User: A tyrosine on a loop marks this site on the AbiEi antitoxin C-terminal domain-containing protein from the Patescibacteria group.

The target sequence is: MDKIRNYLKWDYFEEIILEKGFIYFNLYDLERLFPPYDKALKKFLTRKVKEGKLIRLKKNLYCLKRKIPSDYLIANLLYQPSYLSLEFALSYYSIIPETVYSITSVTSKPTREYVVEGKVFSYQTIKKRAFCGYLPRQTDGKTFLIATAEKTLADYLYFVSLGKKSLNDRTDWSKVDRKKVKTYLLDDFQLNPLTVKKLIP

The starting minibinder, 81 residues long, is: DEERNREMFRVIVRLYRKFLAHVKKHGGRKTWIDEHLARLTIRVARTYLRQTRHSKDPETLANRKFLKKVIRILKRYLRRN

Co-folded model of the target and the binder:
Amino acid sequence: MDKIRNYLKWDYFEEIILEKGFIYFNLYDLERLFPPYDKALKKFLTRKVKEGKLIRLKKNLYCLKRKIPSDYLIANLLYQPSYLSLEFALSYYSIIPETVYSITSVTSKPTREYVVEGKVFSYQTIKKRAFCGYLPRQTDGKTFLIATAEKTLADYLYFVSLGKKSLNDRTDWSKVDRKKVKTYLLDDFQLNPLTVKKLIP
Amino acid sequence: DEERNREMFRVIVRLYRKFLAHVKKHGGRKTWIDEHLARLTIRVARTYLRQTRHSKDPETLANRKFLKKVIRILKRYLRRN
Repeated sequence: MDKIRNYLKWDYFEEIILEKGFIYFNLYDLERLFPPYDKALKKFLTRKVKEGKLIRLKKNLYCLKRKIPSDYLIANLLYQPSYLSLEFALSYYSIIPETVYSITSVTSKPTREYVVEGKVFSYQTIKKRAFCGYLPRQTDGKTFLIATAEKTLADYLYFVSLGKKSLNDRTDWSKVDRKKVKTYLLDDFQLNPLTVKKLIP
Repeated sequence: DEERNREMFRVIVRLYRKFLAHVKKHGGRKTWIDEHLARLTIRVARTYLRQTRHSKDPETLANRKFLKKVIRILKRYLRRN
């Protein structure tokens, strides 16, 4: 191996990543893209993160600093299975007027939080039965999962019923079909009907 | 790693400072956004504590002590009527 003439240069690396259309990548992806350099890739990645040319989204997942994926995609990538919901999606649908401090999702796996580029990505557990009512959306030619407006509010109200979140007195009920919200809470979350009556005005 | 933990600590401090400023601005009255901020700060602080549970680094130990205090303060706030 000619270590001096065969080391991986940033401009070549960036060119190939952009040419191949990788928005994010891991070590396995890079080994396939840069086979002559496979032994040097870990050190290269560490160095380019330090130089601020790459961002490490999580262990073994990177993107170019110049082309950071949307928060929607990052949320779906960090912890699976998951879909965007709760406070972030309430704000997304304008069901609440506030801008929120985190990108929130629900999951059927244990609760988890990540900090990436100064932003908090949060995942809260719901029952497998209730892991439904989400749909695909597109950003940057890639698919992310987000709850419908009704399921977003149902997910949130479930946590209100547990005493883990507070009702927002500025909730805009005109943005949702109340019957659908009620049905999610009764059927998918299996909440007591008296409890559901208290949650939905 | 150590750098990611330091970033997490800085984010927690930023959230806590924002919480304190908002509560002061509202005269100590509970608002939905302040409760959201308090709960979020607690969760990220707990994640930091879990990720650093085996650390012997003096700075990290000091950070952990501070965040345990922050959690107590925020939980008391959330229990208020």

How do they meet?

Expert: Binder helix 2 runs past that residue, target Tyr101, while helix 1 lies against target Val115. Every structure and binding effect here is computed, not measured. Each binder mutant is compared with the parent sequence, meaning the best design so far.

User: Binder Arg43 forms a salt bridge with target Glu113, hydrogen-bonds to Ser122 and rests against Gln124. Does serine in its place damage the interface?

Expert: Yes, predicted binding suffers greatly. The binder adopts a different pose, with Ser43 just grazing target Tyr134. Serine probably lacks the reach and charge to anchor the original arrangement.

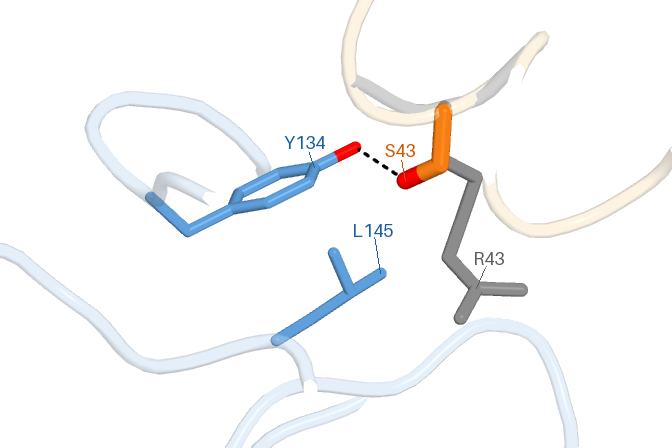
Serine (orange) replaces Arg43 (gray) near target Tyr134 and Leu145 (blue), with the parent overlaid on the new pose. These views use one predicted model apiece and draw its polar contacts as dashes; the text follows the consensus of the predictions, so the two can differ.

User: Binder Glu35 hydrogen-bonds to target Ser166. Would phenylalanine in its place make the design bind any differently?

Expert: Yes, it is predicted to bind far more weakly. No reliable pose emerges, so the cause is uncertain, but phenylalanine cannot supply that hydrogen bond.

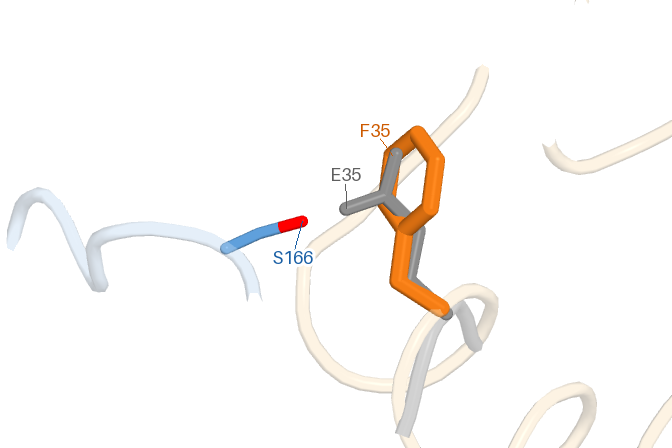
Phenylalanine replaces Glu35 near target Ser166, overlaid on the parent's pose.

User: Binder Arg50 sits near another positive charge, target Arg112. With lysine in its place, binding stays about equal: true or false?

Expert: False; predicted binding is far better, and this mutant becomes the parent sequence. Lys50 makes no stable target contact here. Eased repulsion is plausible, though lysine is also positive, so the contacts hardly explain so large a gain.

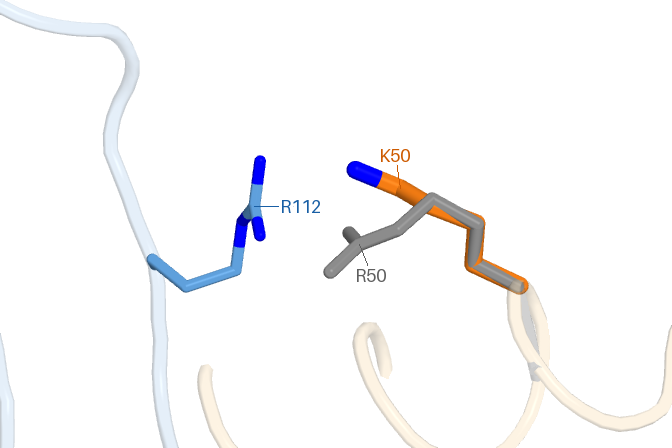
Lysine replaces Arg50 near target Arg112.

User: Binder Lys75, on helix 3, has no lasting target contact. How does affinity change with arginine in its place?

Expert: Predicted affinity holds steady. Arginine keeps the charge and likewise stays clear of the target. Lys75 remains, since ties leave the parent sequence unchanged.

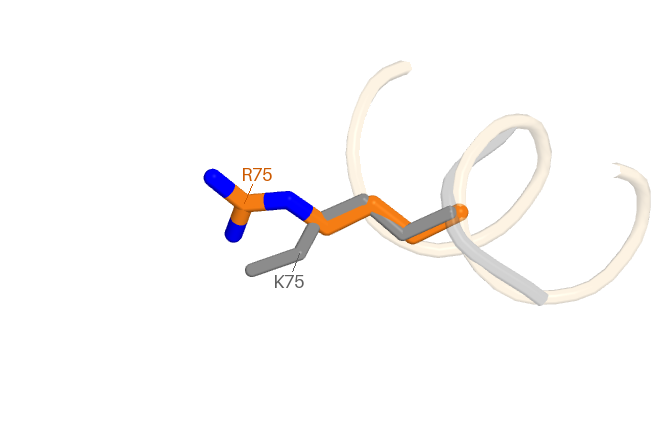
Arginine replaces binder Lys75.

User: Binder Val11 nestles against target Val115 and Gly118. Is histidine in its place likely to reinforce the interaction?

Expert: No, it is predicted to undermine it. Histidine touches the same residues, but binder Glu7 loses its contacts with target Val115, Glu117 and Gly118. The larger, more polar ring may unsettle helix 1.

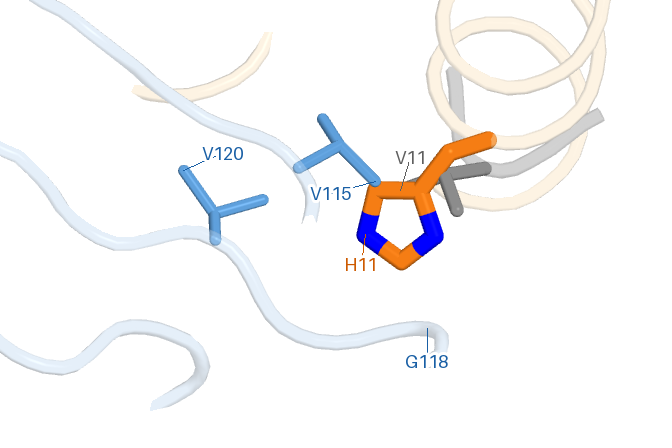
Histidine replaces Val11 near target Val115, Gly118 and Val120.

User: Does glutamate in place of Val11, at that same patch, harm the interface?

Expert: Yes, predicted binding suffers badly, and the model finds no dependable pose. Like histidine, glutamate probably suits this nonpolar contact poorly, with the added cost of burying a charge.

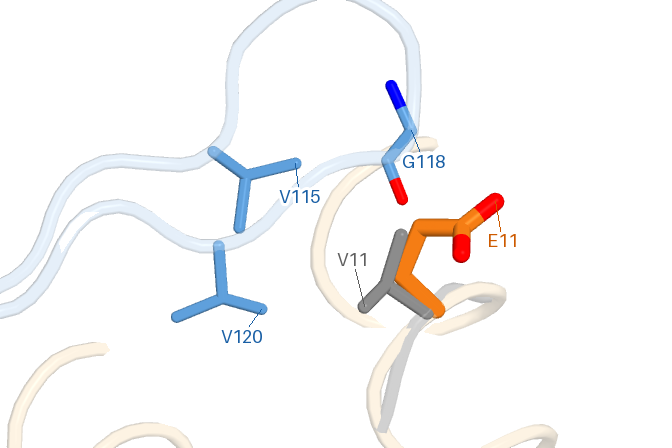
Glutamate replaces Val11 near target Val115, Gly118 and Val120, overlaid on the parent's pose.

User: Binder Leu37 leans on target Tyr101. Would phenylalanine in its place alter binding?

Expert: No, predicted binding is essentially unchanged. The ring only brushes target Tyr101 and Ser102, and binder Lys18, Ile33 and Leu40 lose contact with that tyrosine. New contacts may compensate: binder His36 hydrogen-bonds to target Ser102, and binder Val44 meets target Glu113.

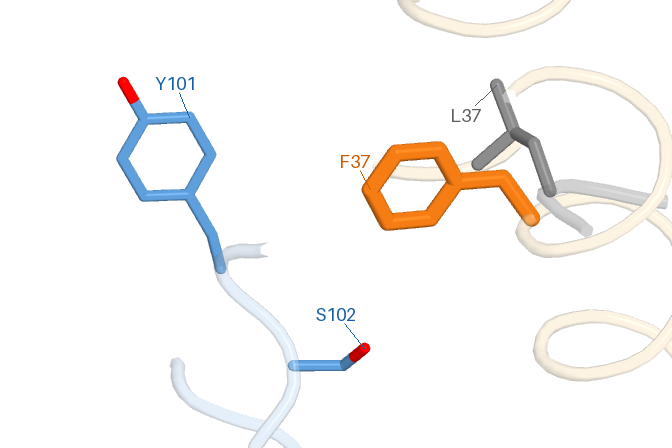
Phenylalanine replaces Leu37 near target Tyr101 and Ser102.

User: Binder Met8 lies against target Val115. A mutant with tryptophan in its place binds about as well as the parent sequence: true or false?

Expert: False; it is predicted to bind far worse. The pose shifts, Trp8 settles on target Tyr134, Leu135 and Pro136, and binder Glu7 loses its contacts. The bulky ring probably cannot fit where flexible methionine does.

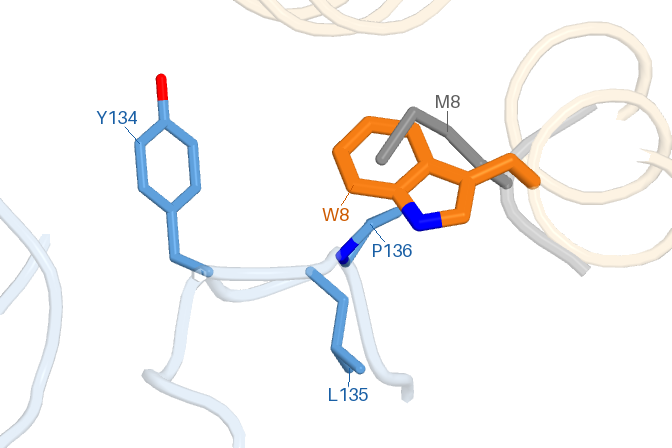
Tryptophan replaces Met8 near target Tyr134, Leu135 and Pro136, with the parent overlaid on the new pose.

User: Binder Ile33 contacts target Glu98 and Tyr101. Describe the affinity change with threonine in its place.

Expert: Predicted affinity rises, and Thr33 joins Lys50 in the parent sequence. Threonine only skims those two residues. Binder His36 trades its hydrogen bond to target Glu87 for one to the Tyr101 backbone, and takes over contact with target Val100 from binder Trp32. A smaller, more polar side chain may let the helix settle better against this loop.

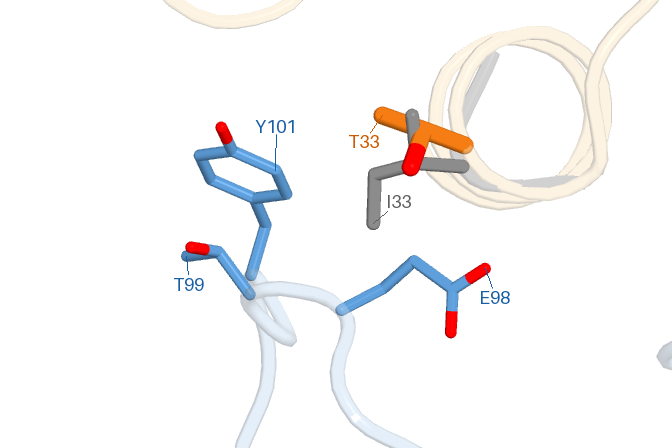
Threonine replaces Ile33 near target Glu98, Thr99 and Tyr101.

User: Would isoleucine in place of Leu37, which touches target Tyr101, strengthen the interaction?

Expert: No, the predictions leave it as is. Isoleucine also rests on the tyrosine, apparently offering an equivalent nonpolar surface.

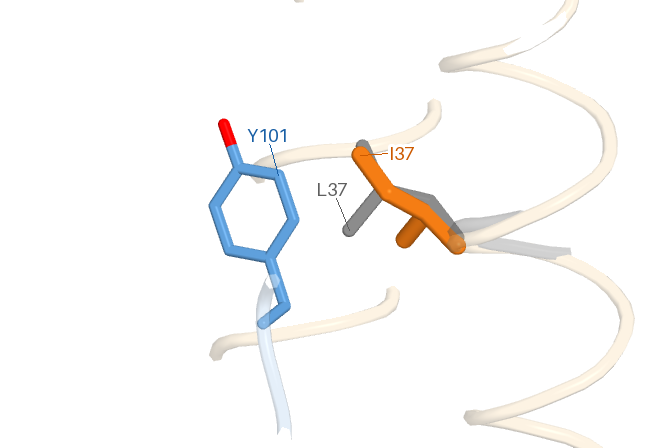
Isoleucine replaces Leu37 near target Tyr101.

User: In the parent sequence, binder Arg4 hydrogen-bonds to the backbone of target Arg56. Does alanine in its place damage the interface?

Expert: No, binding is expected to hold. Ala4 has no persistent target contact. Perhaps the bond is worth little, or removing a positive charge near the target's arginine offsets its loss.

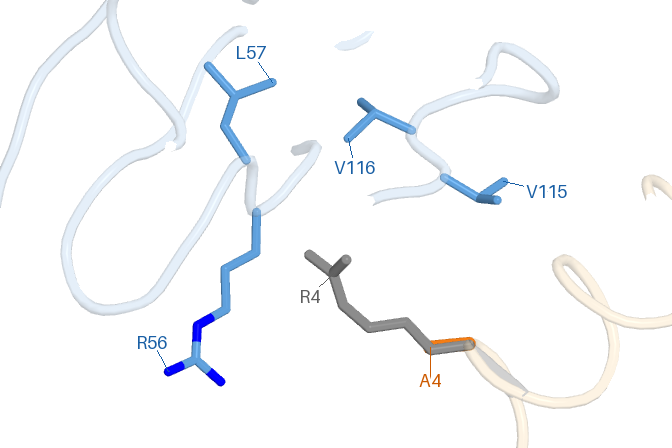
Alanine replaces Arg4 near target Arg56, Leu57, Val115 and Val116.

User: Binder Leu40 fits against target Tyr101 and Ser102. Would the design bind differently with phenylalanine in its place?

Expert: Yes, far more weakly, by prediction. Phe40 keeps only the serine contact, and binder His36 loses touch with target Val100. The rigid ring may be too large for this spot.

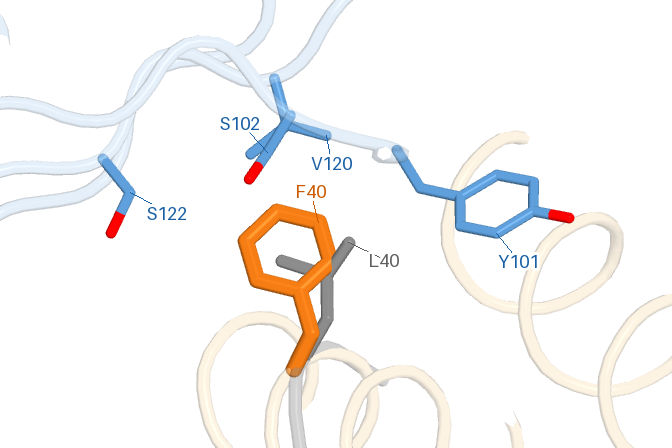
Phenylalanine replaces Leu40 near target Tyr101, Ser102, Val120 and Ser122.

User: Binder Trp32 touches target Glu87, Ile96, Glu98, Tyr156, Ser166 and Asn168, hydrogen-bonding to Tyr156 and the Ser166 backbone. Tyrosine in its place serves about equally: true or false?

Expert: False; modelled binding is worse. Tyr32 retains only the hydrogen bond to target Tyr156 and packing with Glu98 and Asn168. Binder His36 now leans on target Tyr101, losing its backbone bond there and its Val100 contact. A single ring probably fills this pocket less completely.

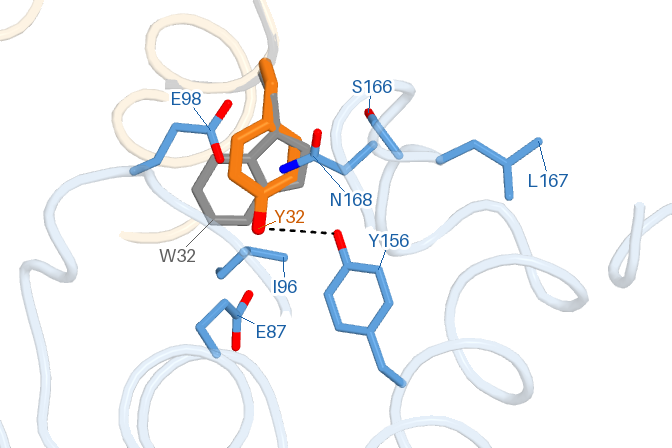
Tyrosine replaces Trp32 among target residues including Ile96, Glu98, Tyr156 and Asn168.

User: What happens to affinity with glutamine in place of Glu35, a hydrogen-bond partner of target Ser166?

Expert: Predicted affinity stays level. Glutamine preserves the bond. Together with the phenylalanine mutant, this suggests that hydrogen bonding matters more here than charge.

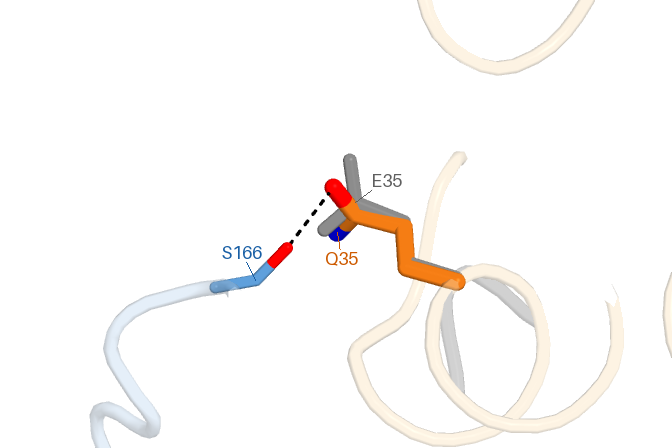
Glutamine replaces Glu35 near target Ser166.

User: Binder Thr47 hydrogen-bonds to target Glu113. Is valine in its place likely to reinforce binding?

Expert: No, computed binding is much the same. Similarly shaped valine lies against that glutamate, so the hydrogen bond seems dispensable.

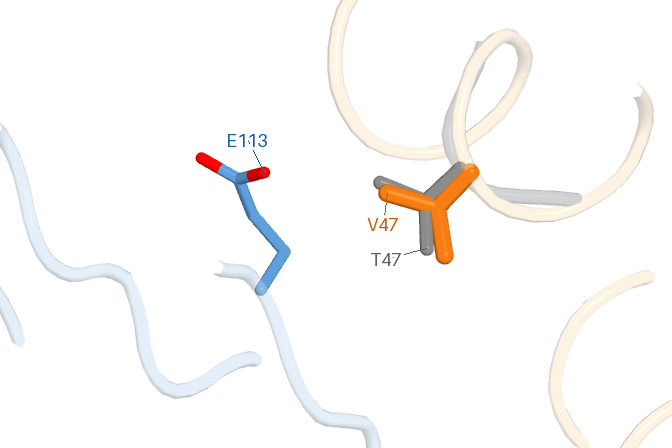
Valine replaces Thr47 near target Glu113.

User: Binder Ile73, on helix 3, makes no consistent target contact. Does threonine in its place hurt the interface?

Expert: No, predicted binding holds, presumably because threonine does not engage the target either.

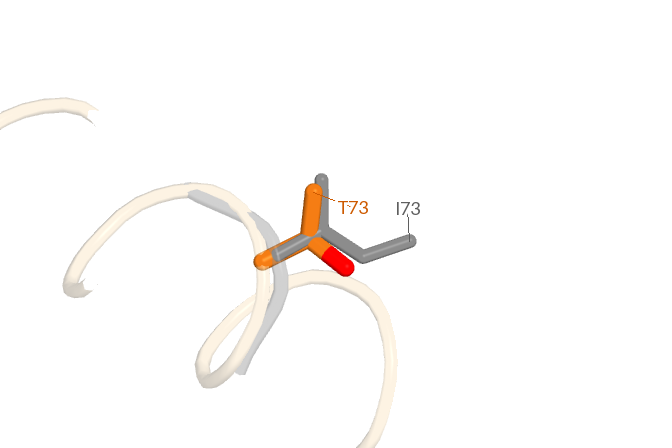
Threonine replaces binder Ile73.

User: Binder Glu7 touches target Val115 and hydrogen-bonds to the backbone of Glu117 and Gly118. Would lysine in its place change binding?

Expert: No, essentially no difference is predicted. Lys7 maintains none of those contacts, suggesting that they contribute little overall.

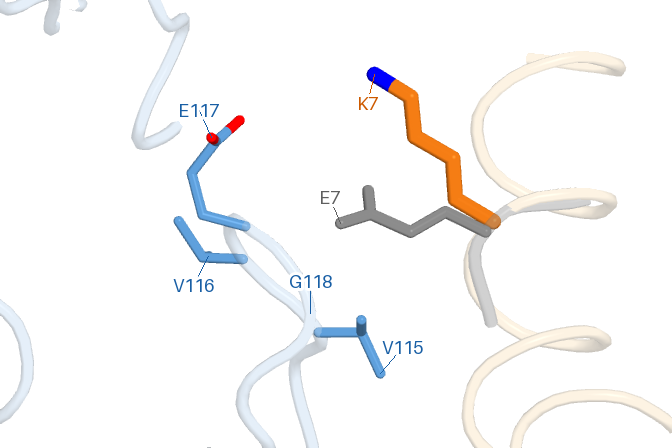
Lysine replaces Glu7 near target Val115, Val116, Glu117 and Gly118.

User: With serine in place of that same Glu7, binding roughly matches the parent sequence: true or false?

Expert: True, predicted binding is about equal. Serine merely grazes target Val115. Both substitutions suggest that losing the Glu7 contacts does not by itself explain the His11 and Trp8 results.

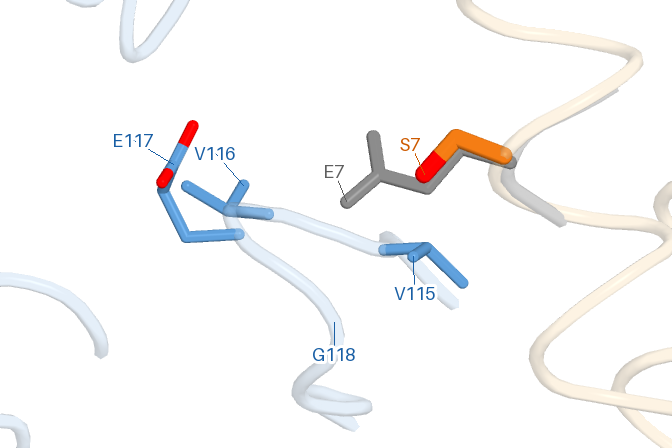
Serine replaces Glu7 near target Val115, Val116, Edu117 and Gly118.

User: Which design is best overall?

Expert: The one with lysine in place of Arg50 and threonine in place of Ile33, which is predicted to bind far better than the start. Its interface is confidently modelled, although binder Lys50 still lies near target Arg112.

Its sequence is: DEERNREMFRVIVRLYRKFLAHVKKHGGRKTWTDEHLARLTIRVARTYLKQTRHSKDPETLANRKFLKKVIRILKRYLRRN

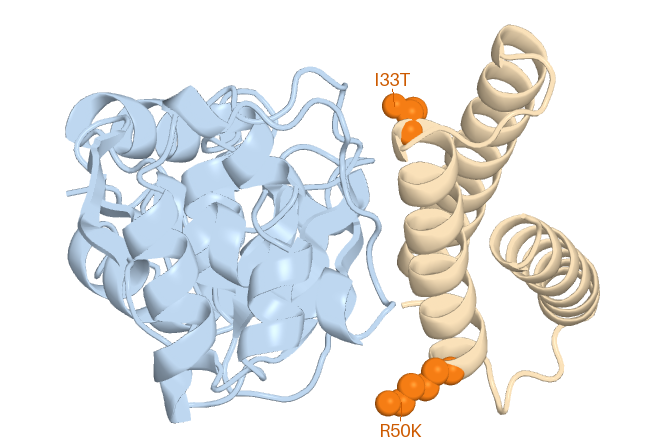
The final complex shows the target in pale blue, the binder in pale orange, and binder Thr33 and Lys50 as orange spheres.

User: What does this target want from a binder?

Expert: The predictions favor an interface carried by binder helix 2: tryptophan at 32 to fill the pocket by target Tyr156, a hydrogen-bonding side chain at 35, leucine at 40, and arginine at 43 to pair with target Glu113. They prefer threonine to isoleucine at 33 and lysine to arginine at 50. On helix 1, they favor nonpolar Met8 and Val11 against target Val115.

Binder positions 4, 7, 37, 47, 73 and 75 tolerate the substitutions tried. The predictions argue against aromatic bulk at 8, 35 and 40, polar or charged residues at 11, a smaller ring at 32, and a short, uncharged side chain at 43.